# Designing a minibinder for a DUF2442 domain-containing protein

The target is a DUF2442 domain-containing protein from Parachlamydiaceae bacterium.

Target sequence: MSSFRHRPLAKKVEFNEECMSVEFLDGRKIIVPLVYFPRLFQANERERADYVISGGGVGLHWESLDEDISVENLLLGFMDTDGHFSQSA

Starting binder: DDDDEELFLRMWKNLLKFAEKLIEEYAEENGEDPEEVLEKLERNEGDFKEEFRRIFRRFLRSDSNDDDQVFQRDIFEFILRLLQRIIRN

Modelled complex:
């Protein structure tokens, strides 16, 4: 089961040593482990920071890493749409 | 080789820290003792580490964007299995 009521739009991406945090236009945040995206995990701080938010927030793109992340798929595949951990199949 | 093993250990450490954070949050929300639940993870850490090592080896053999989706799915399913085994009692 998935929730499609709100199309999540990314506003800002932040990193620490362990995780990527995506802030949405509505003020919510999702946190994912960097290991989920091995190219981001192996990248340095400069490469991780060199991203573009595309489609008004629907996508994230790292040209130097050839990485594209769908913001909607990130929510559907990893985190609860209500801000809690989700067990989607 | 030594570079692959170092990467594996870095990825494992990252994933383990993320899992510990999720377990602590779940335990607090459900009135369970986070130390007790984390002890379950610690006792099973070797088994989970070897499960992740198999996923990591598959990642090493893959060279395409299609395989990135497989790795992401493997990680998601691994996290779910870990949480279900540790949290479910």

Every structure and binding outcome here is computed rather than measured.

## Variant 1

Problem: The binder's Phe71, in helix 3, rests against the target's Val35 and Pro38. Which is predicted to bind more tightly, the starting design or a variant with histidine there?

Solution: The starting design, by far, so it remains the working design. The variant cannot be placed reliably on the target. Histidine's polar ring probably suits this nonpolar patch poorly.

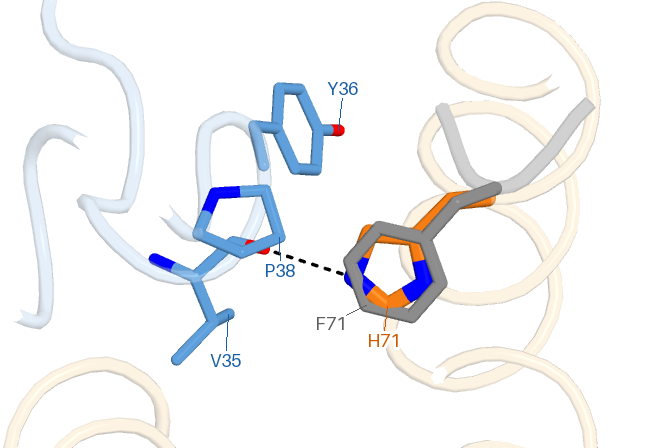
Histidine in place of Phe71 near the target's Val35 and Pro38, with the old side chain gray, the new one orange and target residues blue. Here and below, any dashes link polar atoms that lie close in one sampled model; some don't hold up in repeat predictions, and the text doesn't count them.

## Variant 2

Problem: Is isoleucine in place of the same Phe71 predicted to improve binding, or to be a liability?

Solution: A liability, and it is dropped. The modelled arrangement is again uncertain. Since isoleucine is nonpolar, phenylalanine's size and flat shape probably matter too.

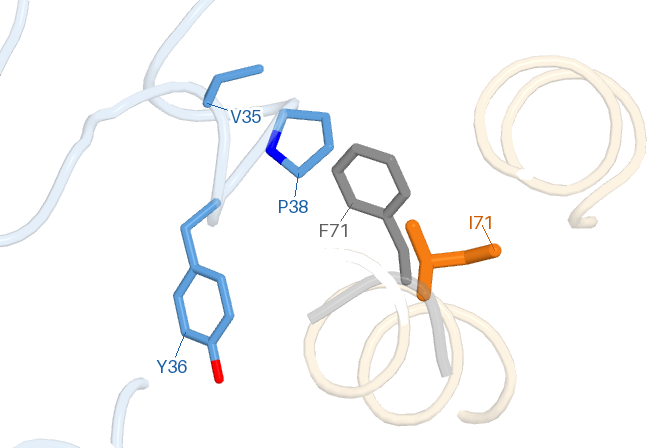
Isoleucine in place of Phe71, with the target's Val35, Tyr36 and Pro38.

## Variant 3

Problem: The binder's Leu80, in helix 3, makes no consistent target contact. Does threonine in its place weaken the modelled interaction?

Solution: No, it is essentially unaffected, and Leu80 stays. Threonine only grazes the target's Phe85, so a small, uncharged side chain seems tolerable here.

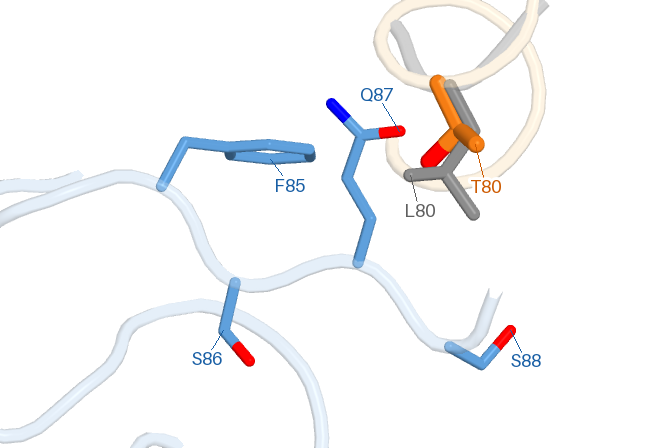
Threonine in place of Leu80, with the target's Phe85 and Gln87.

## Variant 4

Problem: The binder's Ile75, in helix 3, leans on the target's Tyr36. Would valine in its place weaken or strengthen the predicted grip?

Solution: Neither, and Ile75 stays. Valine still reaches Tyr36, suggesting that isoleucine's extra carbon adds little.

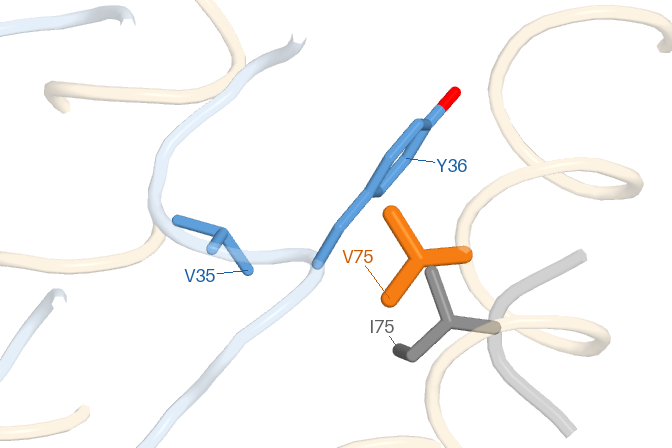
Valine in place of Ile75, with the target's Val35 and Tyr36.

## Variant 5

Problem: The binder's Met11, in helix 1, nestles against the target's Val35, Pro38 and Phe41. Would a variant with leucine there be expected to bind more weakly or more strongly?

Solution: Far more weakly, so Met11 stays. No dependable complex emerges. Flexible, unbranched methionine may fit where branched leucine cannot.

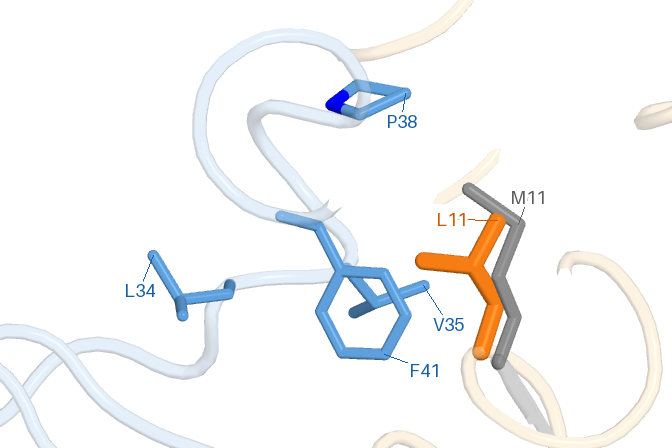
Leucine in place of Met11, with the target's Val35, Pro38 and Phe41.

## Variant 6

Problem: The binder's Arg73, in helix 3, has no regular partner on the target. Which binds more tightly in the predictions, the working design or a variant with tyrosine there?

Solution: The working design, by a wide margin, and it is retained. The variant's position on the target is uncertain, and the contacts do not explain the loss.

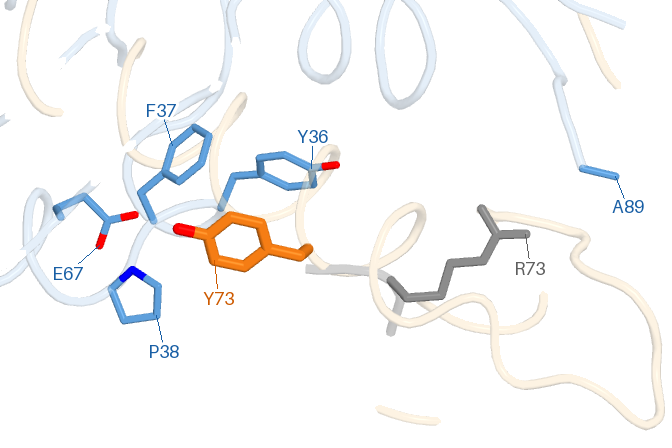
Tyrosine in place of Arg73, overlaid on the earlier design's pose, with the target's Tyr36, Phe37 and Glu67.

## Variant 7

Problem: The binder's Phe76, in helix 3, lies against the target's Gly77. Is glutamate in its place expected to help binding or hinder it?

Solution: To hinder it, so Phe76 stays. The variant finds no reliable placement, perhaps because a negative charge is costly to shield from water here.

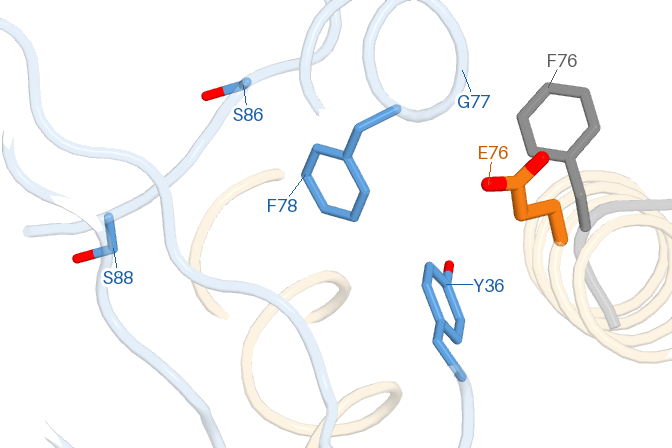
Glutamate in place of Phe76, with the target's Tyr36 and Gly77.

## Variant 8

Problem: The binder's Asp68, in helix 3, forms a salt bridge with the target's Arg39 but sits near its like-charged Glu67. Does tyrosine in its place weaken the computed interaction?

Solution: No, it is about the same, and Asp68 stays. Tyrosine touches the target's Pro38, Arg39 and Glu67, hydrogen bonding to Glu67 and the Arg39 backbone. The binder's Lys21 also gains a salt bridge to the target's Glu18. These gains and the relieved repulsion may offset the lost charge pair.

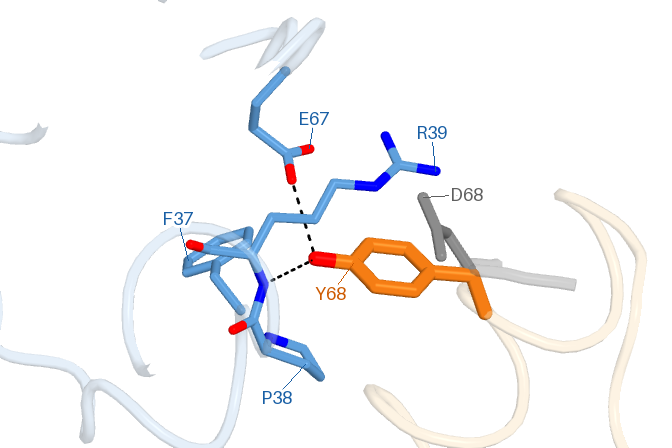
Tyrosine in place of Asp68, with the target's Pro38, Arg39 and Glu67.

## Variant 9

Problem: Would glutamate in place of the binder's Leu80, which lacks a consistent target contact, loosen or tighten the predicted grip?

Solution: It loosens it greatly and is discarded. No trustworthy arrangement appears. Threonine was tolerated, so the likely trouble is charge near the target's Phe85 or within the binder's own fold.

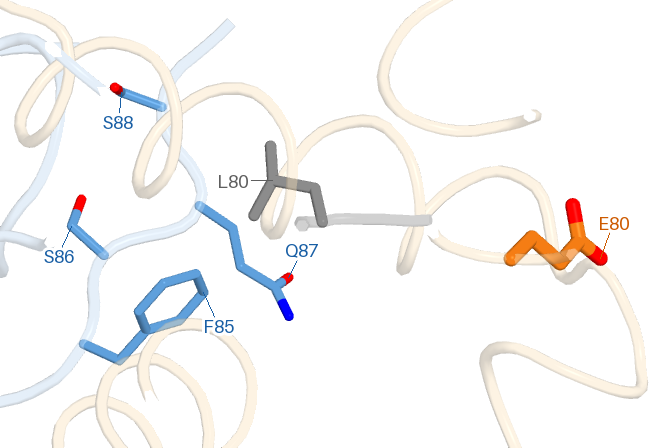
Glutamate in place of Leu80, overlaid on the earlier design's pose, with the target's Phe85 and Gln87.

## Variant 10

Problem: The binder's Gln72, in helix 3, contacts the target's Tyr36 and Phe37. Would methionine in its place make predicted binding weaker or stronger?

Solution: Far stronger, and this becomes the working design. Methionine keeps both aromatic partners and reaches the target's Leu74. Its nonpolar chain probably suits them better than an amide does.

Elsewhere, the binder's Phe18 and Leu22 gain the target's Met79, and the binder's Glu25 meets the target's Gly83. The binder's Asn14 loses its hydrogen bond to the target's Glu18 backbone, and the binder's Phe71 leaves the target's Val35.

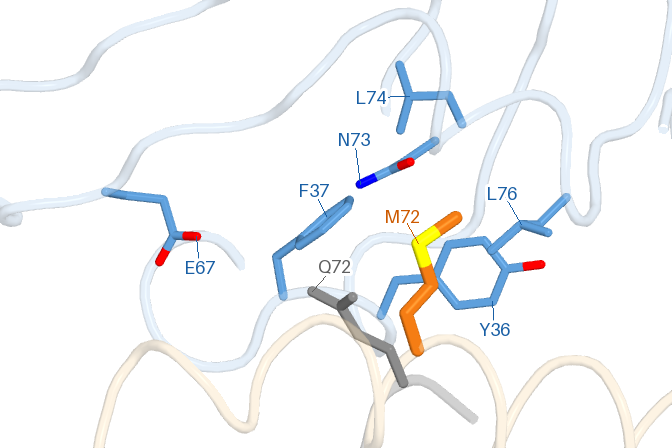
Methionine in place of Gln72, with the target's Tyr36, Phe37 and Leu74.

## Variant 11

Problem: The binder's Met11 still touches the target's Val35, Pro38 and Phe41. With Met72 present, which is predicted to bind more tightly, the working design or a variant with leucine in place of Met11?

Solution: The working design, by far, so Met11 stays. Leucine again leaves the complex uncertain, reinforcing the inference that shape matters here.

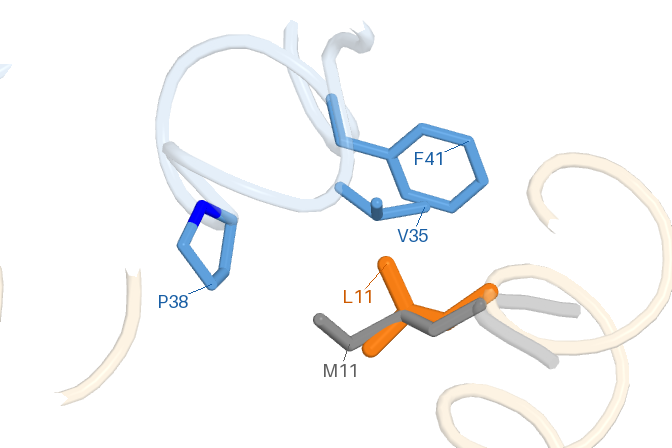
Leucine in place of Met11, with the target's Val35, Pro38 and Phe41.

## Variant 12

Problem: The binder's Arg10, in helix 1, lies against the target's Phe41. Is isoleucine in its place a predicted improvement or a liability?

Solution: A large liability, and it is dropped. The variant cannot be positioned with confidence. Arginine's reach, or its charge's attraction to an aromatic ring, may be what isoleucine lacks.

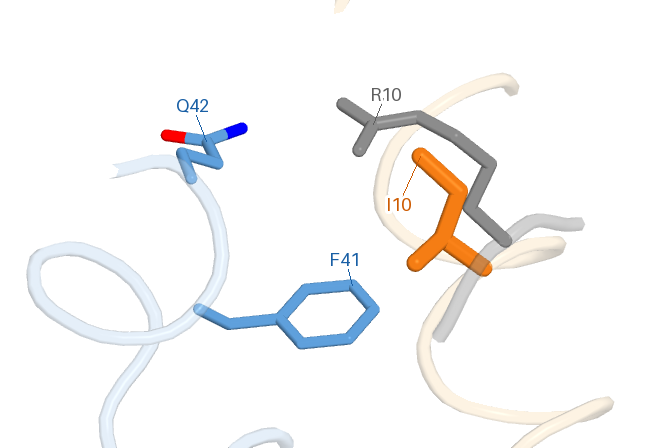
Isoleucine in place of Arg10, with the target's Phe41 and Gln42.

## Variant 13

Problem: The binder's Phe76 now touches the target's Tyr36, Leu76, Gly77, Phe85 and Gln87. Does tyrosine in its place weaken the modelled interaction?

Solution: No, it is essentially unchanged, and Phe76 stays. Tyrosine loses Tyr36, keeps the other partners and hydrogen bonds to Gln87, while the binder's Arg73 meets the target's Leu76. The added hydroxyl apparently brings no net benefit.

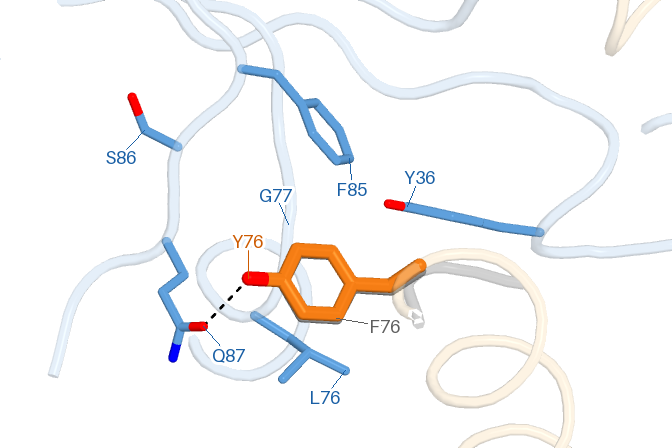
Tyrosine in place of Phe76, with the target's Leu76, Gly77, Phe85 and Gln87.

## Variant 14

Problem: The binder's Asn14, in helix 1, touches the target's Glu18 and Phe41. Would serine in its place weaken or strengthen the computed grip?

Solution: It strengthens it and joins Met72 in the working design. Serine contacts only Phe41. Asparagine had already lost its hydrogen bond to the target, so removing its bulkier amide may ease the fit.

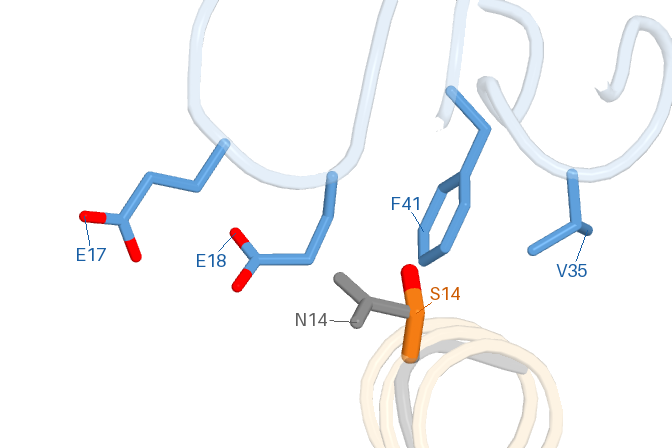
Serine in place of Asn14, with the target's Glu18 and Phe41.

## Variant 15

Problem: The binder's Leu22, in helix 1, rests on the target's Met79 and Phe85. Would a variant with valine there be expected to bind more weakly or more strongly?

Solution: Probably neither, and Leu22 stays. The shorter valine keeps Phe85 but loses Met79, suggesting that the latter contact is dispensable.

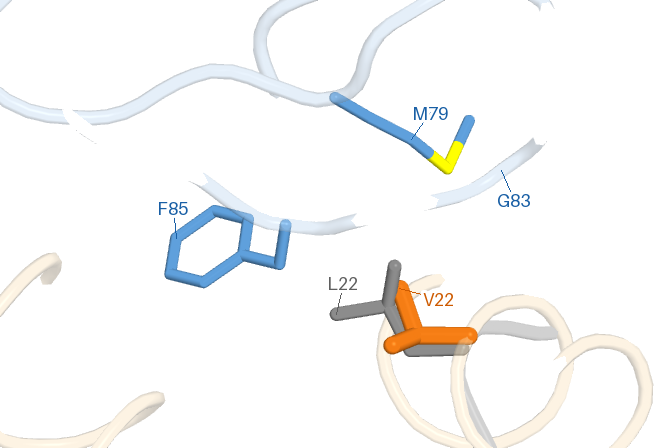
Valine in place of Leu22, with the target's Met79 and Phe85.

## Variant 16

Problem: The binder's Phe76 contacts the target's Leu76, Gly77, Phe85 and Gln87. Which is predicted to bind more tightly, the working design or a variant with alanine there?

Solution: The alanine variant, which is carried forward. Alanine touches only the target's Tyr36, while the binder's Met72 gains the target's Asn73 and Leu76. Removing the ring may let helix 3 settle closer, without the charge that glutamate brought.

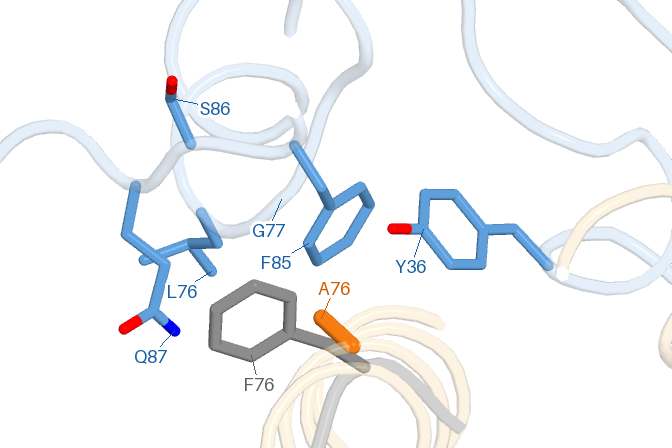
Alanine in place of Phe76, with the target's Tyr36, Leu76 and Phe85.

## What this target wants from a binder

The best design carries the substitutions to Ser14, Met72 and Ala76. It is predicted to bind far better than the starting design, with a confidently modelled interface.

Final binder: DDDDEELFLRMWKSLLKFAEKLIEEYAEENGEDPEEVLEKLERNEGDFKEEFRRIFRRFLRSDSNDDDQVFMRDIAEFILRLLQRIIRN

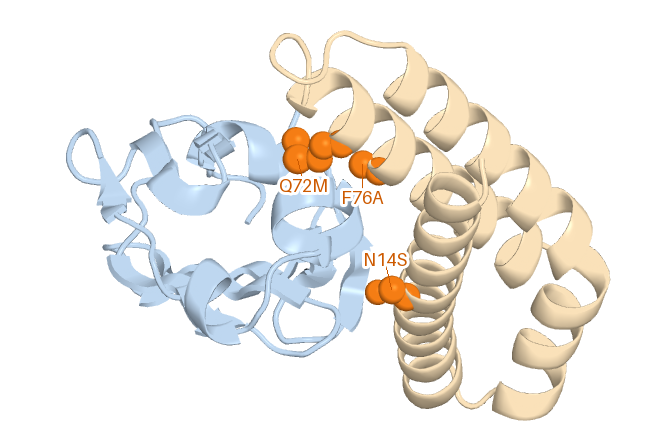
The final complex, with the target pale blue, the binder pale orange and side chains that differ from the start as orange spheres.

The predictions favor well-fitted nonpolar side chains on the target's surface from Val35 to Phe41. In the binder, that means flexible Met11 against the target's Val35 and Phe41, aromatic Phe71 against its Tyr36 and Pro38, and Met72 reaching its Tyr36, Phe37 and Leu74. Arginine is preferred at binder position 10, and small residues at 14 and 76.

The binder's Phe18 and Leu22 cover the target's Met79 and Phe85, while its Lys17 and Asp68 form salt bridges with the target's Glu18 and Arg39. Valine appears acceptable at binder positions 22 and 75, tyrosine at 68 and threonine at 80.

The predictions disfavor glutamate at binder positions 76 and 80, leucine at 11, isoleucine at 10, histidine or isoleucine at 71, and tyrosine at 73. Fit appears to matter more than how much of the target a side chain touches.